A nanobody and its variants against a DUF7455 domain-containing protein

The starting design was a nanobody of 121 residues, modelled against a DUF7455 domain-containing protein from Micromonosporaceae. It sat with both its binding loops and one face of its framework on the target.

Target sequence: MTTLLSPEIDTVGELTDRCDRCGAAAKLEVELASGGDLAFCGHHANRYDADIRRIGRKIRIEEGFGWAGK

Starting binder sequence: EVQLVESGGGVVQPGGSLRLSCAASGFTIRDYEMSWVRQAPGKGPEWVSSISEYDGDTLYADSVKGRFTISRDNSKNTLYLQMNSLRPEDTALYYCARDDGSILNYGEDVSSQGTLVTVSS

Predicted starting complex, target first:
């Protein structure tokens, strides 16, 4: 099995999507290794922190958001 | 059948109070994070509050902290939102949602249809 890589995590200045769980302004967006995209507000980004790290290929965090999974 | 049925919406003057109820059937609300979400006219849904399935810890959006209180009564399998000091910007369709903790099952979770809260003079 190929070595599992940690997701690429970048900080960006502004996100425009809404949280997929609740619709609040997103603080985190993730491109999934499986080929999809999700967005989360700060509450749900922290709720799903371990899962996002496990399934994400690329993670973009809004500048100033203190994500628990970082 | 899994269902969430909300009630308690209505018209209230600024500064007033309302209590919303969300009765669950087909599952036990204690086992899930439960949330209130609202959608103002012409806007996307906004997360309002959640209550943890583990220890009952509560979280609130900054816009409602100190004015809204989420709670649950496990014996009645019912979620509540006490809304005090209401403002015109609290006008929205309010609904409750169950979160099963799986981000890949997003489209298979449960939410209610909503109850309208109108705050106006």
């Amino acid at each position: 099995m190929t070595t599992l890589l940690s997701p690429e995590i970048d900080t960006v200045g502004e996100l425009t999507d809404r949280c997929d769980r609740c619709g609040a302004a997103a603080k985190l967006e993730v491109e999934l290794a499986s080929g999809g995209d999700l967005a989360f507000c700060g509450h749900h980004a922290n709720r799903y922190d371990a899962d996002i790290r496990r399934i994400g290929r690329k993670i973009r965090i809004e500048e100033g958001f203190g994500w628990a999974g970082k | 059948e899994v269902q969430l049925v909300e009630s308690g919406g209505g018209v209230v003057q600024p500064g007033g109070s309302l209590r919303l109820s969300c009765a669950a059937s087909g599952f036990t609300i204690r086992d899930y994070e439960m949330s209130w979400v609202r959608q103002a006219p012409g806007k996307g849904p906004e997360w309002v509050s959640s209550i943890s399935e583990y220890d009952g810890d509560t979280l609130y959006a900054d816009s409602v902290k100190g004015r809204f209180t989420i709670s649950r009564d496990n014996s009645k399998n019912t979620l509540y939102l006490q809304m005090n000091s209401l403002r015109p910007e609290d006008t929205a369709l309010y609904y409750c949602a169950r979160d099963d903790g799986s981000i890949l099952n997003y489209g298979e979770d449960v939410s209610s249809q909503g109850t309208l809260v109108t705050v106006s003079s």

We number residues sequentially along each chain, without an antibody scheme. From the framework, binder V37 and P45 rested on target C22 and G23, while binder W47, S50 and L59 gathered around H43 on a target helix. Binder E33 in CDR1 and E53 in CDR2 formed salt bridges with target R47. In CDR3, binder D99 paired with target R21 and R47, and binder I103 lay against target F40, Y48, D51 and I55.

All the structures and binding effects here came from a computer model, and none was measured. Each variant was built on the best design so far, the incumbent, and compared with it.

1. We begin in CDR3 with N105E, at an asparagine that only grazed target R21. The substitution was predicted to be about neutral with respect to affinity for the target. The variant could not be placed with confidence, so we cannot say whether the glutamate reached the arginine. A nearby negative charge was apparently not enough in itself, and the starting design remained the incumbent.

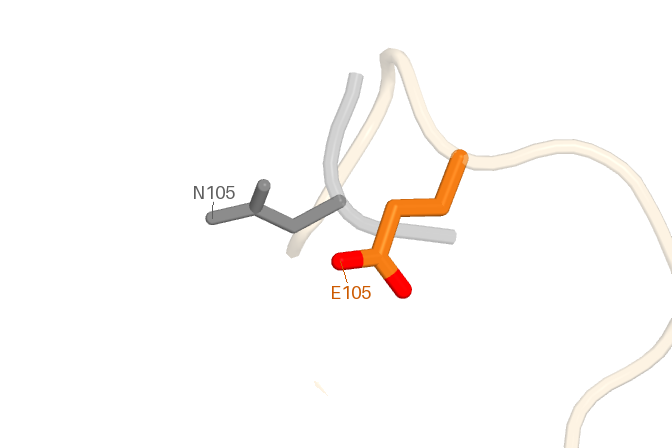
N105E is shown with the old side chain in gray and the new one in orange; target residues are blue in the close-ups, but none is near enough to appear here. Here and below, any dashes link polar atoms that lie close in one sampled model; the text goes by what most predictions agree on, which may be fewer bonds.

2. S50K changed a small serine at the base of CDR2 that sat against target H43. Predicted engagement of the target waned, and the serine stayed. No reliable pose emerged, but a long, positively charged lysine would plausibly be crowded here and poorly suited to a surface bearing arginines.

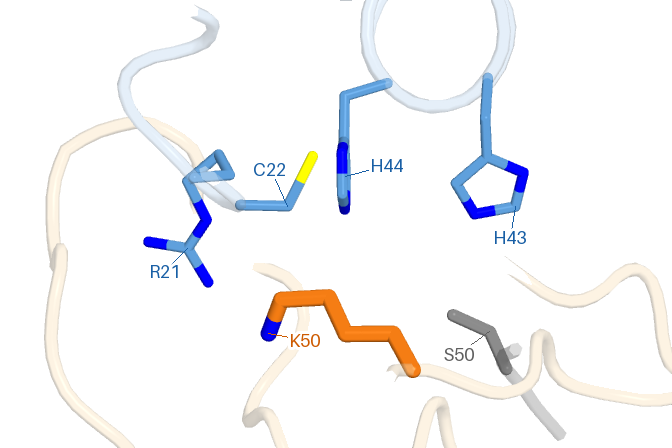
S50K is shown with target R21, C22, H43 and H44.

3. G101F put a phenylalanine in place of a CDR3 glycine that brushed target R47 and Y48. Basically, it pushed predicted binding downward and was dropped. The bound arrangement was uncertain. Glycine takes little room and allows backbone angles that other residues resist, and the loop may have needed either property.

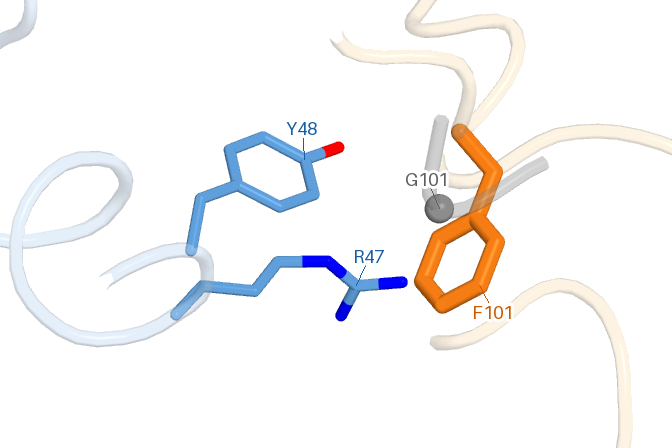
G101F is shown beside target R47 and Y48.

4. E33Y replaced the CDR1 glutamate that lay against target H43 and R47, hydrogen bonding to the histidine and forming a salt bridge with the arginine. Against the incumbent, it was predicted to leave the nanobody a poorer binder, and it was set aside. There was no trustworthy pose to inspect, but a neutral tyrosine cannot make that salt bridge, which is a likely cost.

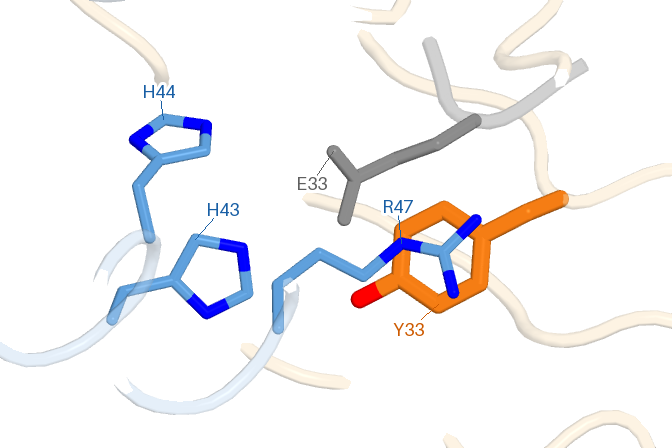
E33Y is shown with target H43, H44 and R47.

5. E33W exchanged the same glutamate, the partner of target H43 and R47, for tryptophan. For this variant, the computed strength of binding shrank, so E33 remained. Its placement was also unresolved. Both aromatic residues added bulk and removed charge, suggesting that a ring was no substitute for a carboxylate here.

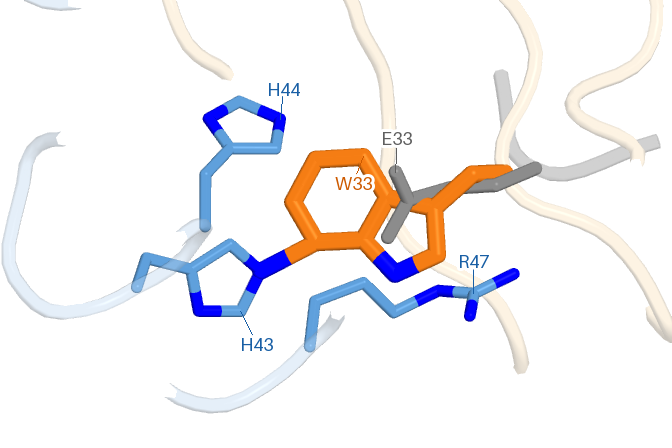
E33W is shown with target H43, H44 and R47.

6. Y106W enlarged a CDR3 aromatic that leaned on D20 and R21 in a target loop. After the change, the expected affinity was lower, and the starting design held its place. The model settled on no dependable pose, though one possibility is that the larger ring was harder to accommodate beside that loop.

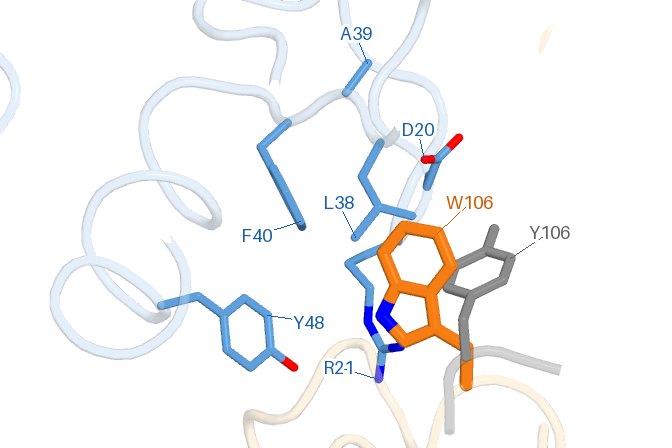
The Y106W variant is laid onto the earlier design's pose, with target D20, R21, L38, A39, F40 and Y48.

7. Y106P swapped that same tyrosine, with its contacts to target D20 and R21, for proline. The substitution was predicted to enhance affinity greatly, and this variant became the incumbent. The proline rested on a different partner, L38 in a target strand. Proline is compact and nonpolar, which suits a leucine, and it also restricts the backbone. Taken with the tryptophan result, this suggests that a smaller residue, or a stiffer loop, let CDR3 seat better.

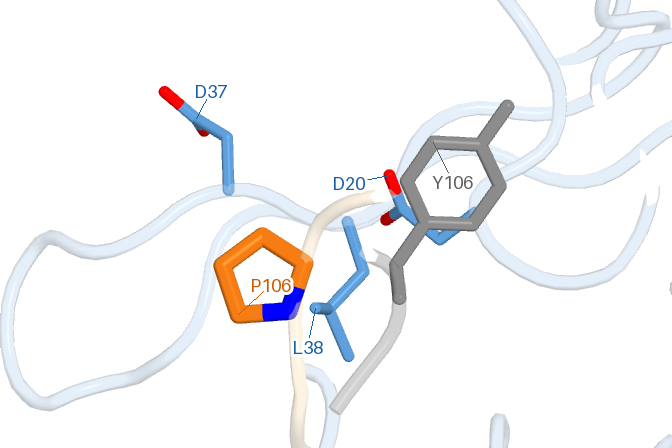
Y106P is shown with the old binder laid onto the new pose, beside target D20, D37 and L38.

8. E108H came later in CDR3. In the new incumbent, this glutamate lay against target C22, and its backbone hydrogen bonded to the backbone of target D20. Modelled engagement waned sharply, and the change was discarded. The histidine only skimmed target C19, D20 and C22, and the hydrogen bond was gone. The side chain probably helped to position the main chain, so even a backbone contact could depend on it.

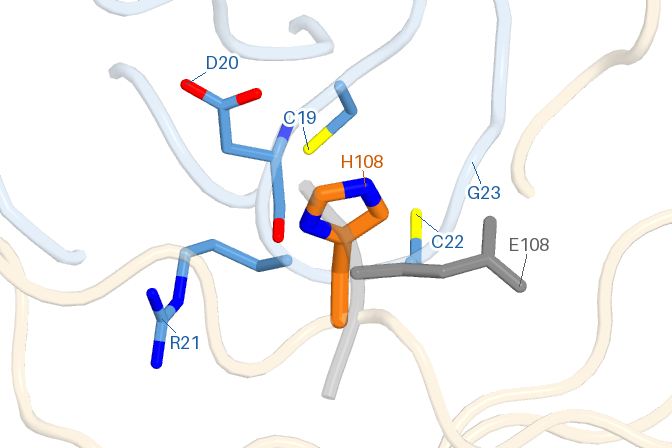
E108H is shown along the target stretch from C19 to G23.

9. S52M lengthened a CDR2 serine that had no consistent contact with the target. It pushed predicted binding upward, making Y106P/S52M the incumbent. The methionine lay against target R47, while binder E33 shifted its packing from target H43 to H44. Arginine has a hydrocarbon stem beneath its charged tip, and a flexible methionine may have covered some of that surface while leaving the salt bridges in place.

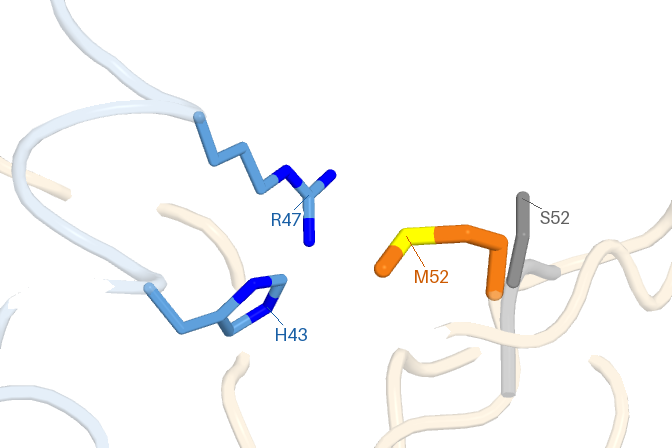
S52M is shown with target H43 and R47.

10. E33R reversed the charge of the CDR1 glutamate, which by now hydrogen bonded to target H43 and H44 and still paired with R47. Against the incumbent, it was predicted to make a far poorer binder and was rejected. No confident placement was found, but repulsion from target R47 is a reasonable inference. Every replacement tried here removed the negative charge, and every one fared worse.

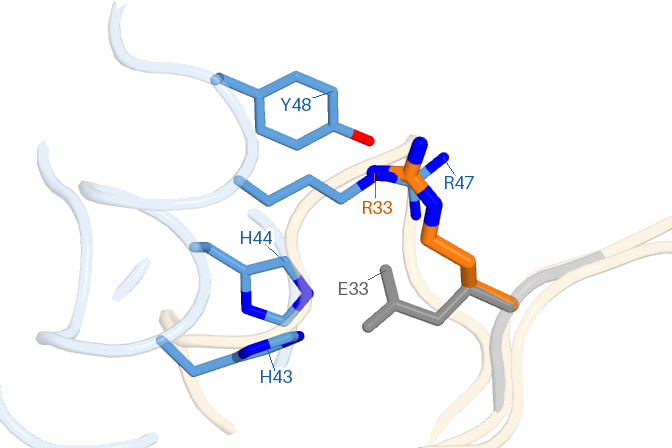
The E33R variant is laid onto the earlier design's pose, with target H43, H44, R47 and Y48.

11. D99E added a methylene to the CDR3 aspartate that bridged target R21 and R47 and hydrogen bonded to target Y48. For this variant, the predicted strength of binding shrank greatly, and D99 was retained. The new contacts could not be established. Since the charge was unchanged, the likely issue was reach, with only the shorter acid fitting among those partners.

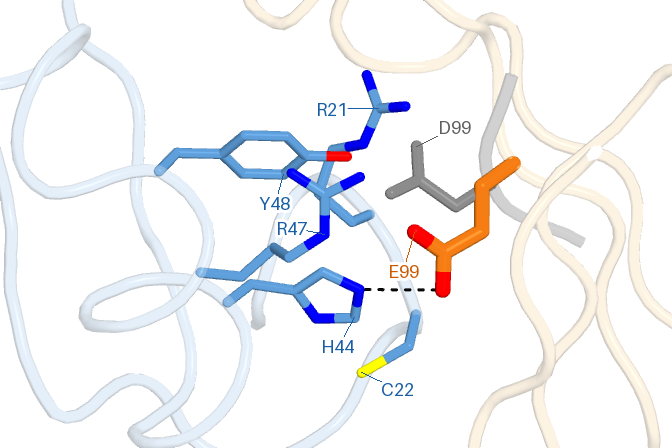
D99E is shown among target R21, C22, H44, R47 and Y48.

12. G101P returned to the CDR3 glycine, now in faint contact with target R21 and Y48. After the change, the computed affinity was much lower, and the incumbent stood. The proline made only glancing contact with target R21, R47 and Y48. Elsewhere, binder P45 gained packing against target G23, and binder D100 traded its salt bridge with target R21 for a backbone hydrogen bond. With phenylalanine also disfavored, the loop probably relied on glycine for its shape.

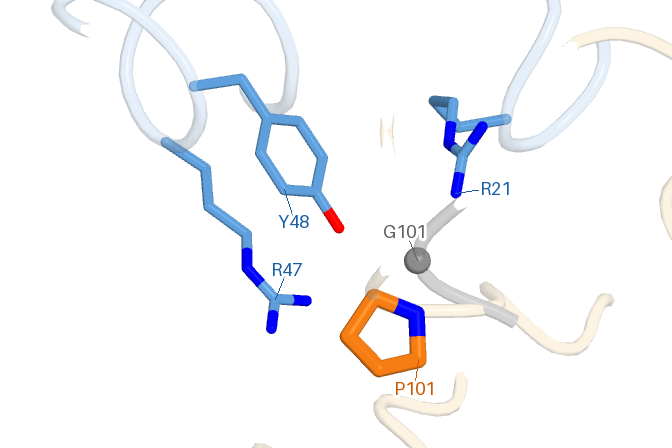
G101P is shown with target R21, R47 and Y48.

13. D100Y replaced the neighboring aspartate, which formed that salt bridge with target R21. The substitution was predicted to reduce affinity greatly and was not kept. The tyrosine scarcely reached R21, and the backbone of binder N105 lost its hydrogen bond to the same arginine. Either the missing charge or the added bulk could have been responsible.

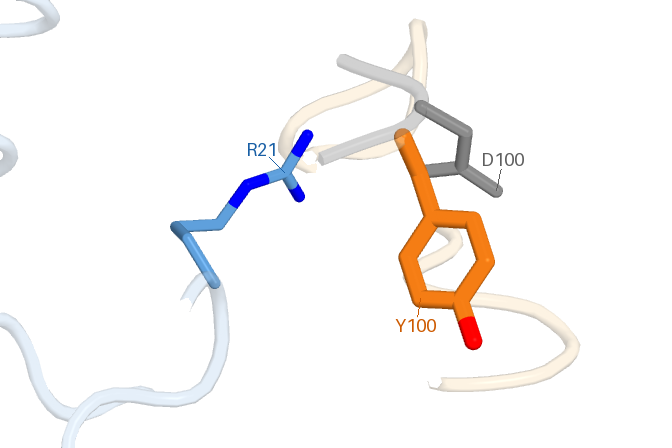
D100Y is shown beside target R21.

14. D100Q turned the same partner of target R21 into a neutral amide. Predicted engagement fell steeply, so D100 stayed. The glutamine had only marginal contact with the arginine. Because a slimmer, polar side chain also did badly, loss of the charge pair is the simplest explanation for both variants at this position.

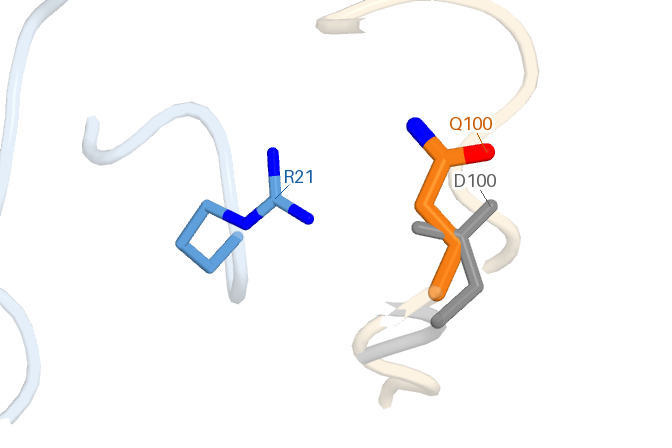
D100Q is shown beside target R21.

15. E53M put a methionine at the CDR2 glutamate that paired with target R47. Basically, it pushed modelled binding downward, and the incumbent was unchanged. The methionine hardly met R47. Binder E33 lost its packing against target H44 and R47, and binder D99 lost its salt bridge to R47 while gaining a hydrogen bond to H44. This suggests that E53 helped hold the arginine where the other acids could use it.

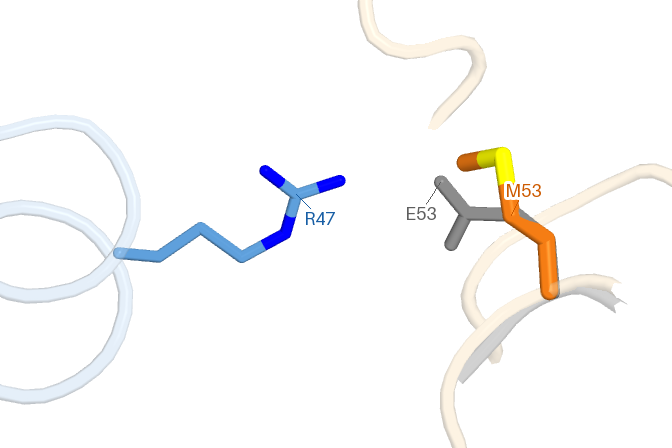
E53M is shown beside target R47.

16. S102D placed an aspartate at a CDR3 serine whose backbone hydrogen bonded to target R21. Against the incumbent, it was predicted to leave the nanobody a better binder, and it was carried forward. The aspartate kept that backbone bond, binder L59 gained contact with target H43, and binder L104 lost contact with target I55. No new salt bridge appeared, so the contacts do not clearly explain the gain, though longer-range attraction to the arginines may have contributed.

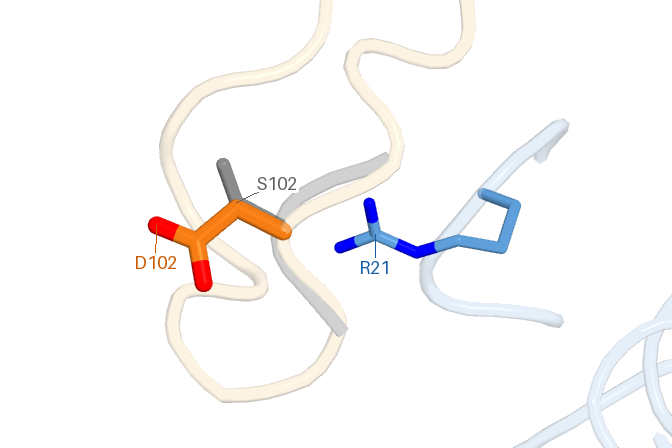
S102D is shown beside target R21.

The best design overall was therefore Y106P/S52M/S102D. It was predicted to bind far better than the starting design, and its interface was modelled with confidence.

Final binder sequence: EVQLVESGGGVVQPGGSLRLSCAASGFTIRDYEMSWVRQAPGKGPEWVSSIMEYDGDTLYADSVKGRFTISRDNSKNTLYLQMNSLRPEDTALYYCARDDGDILNPGEDVSSQGTLVTVSS

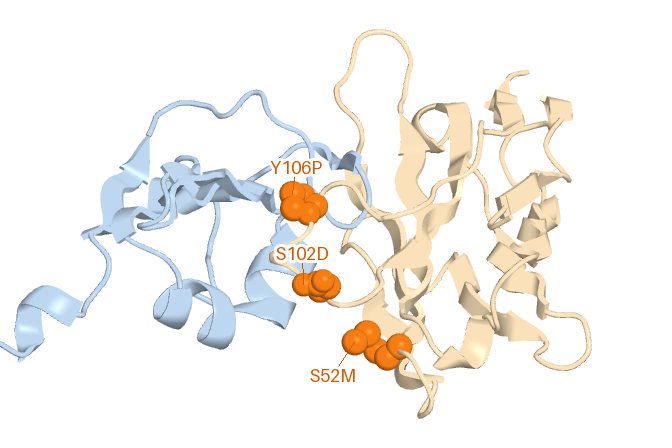
The whole final complex is shown with the target in pale blue, the binder in pale orange and the side chains of Y106P/S52M/S102D as orange spheres.

So what does this target want from a binder? Above all, the predictions favored well-placed acids around target R21 and R47. On the binder, that meant E33 and E53 facing R47, D100 facing R21, and the short D99 between the two. They also favored aspartate at binder position 102, methionine at 52 alongside target R47, and a compact proline at 106 against target L38. Binder G101 and E108 were worth keeping, probably for the way they set the CDR3 backbone.

Other binder positions supported the modelled interface, although no variant tested them. I103 supplied a nonpolar side chain to the patch around target F40, Y48 and I55, and binder W47 and L59 flanked target H43. Binder V37, P45, Y95 and A97 met the target stretch from C22 to A25.

The predictions argued against removing or reversing the charges paired with the arginines, lengthening binder D99, or putting lysine at 50, histidine at 108 or a large aromatic at 101 or 106. Nor did a useful residue type transfer between binder positions: proline was favored at 106 but not at 101, and methionine at 52 but not at 53. The favored binder kept its salt bridges intact and added nonpolar contact around them.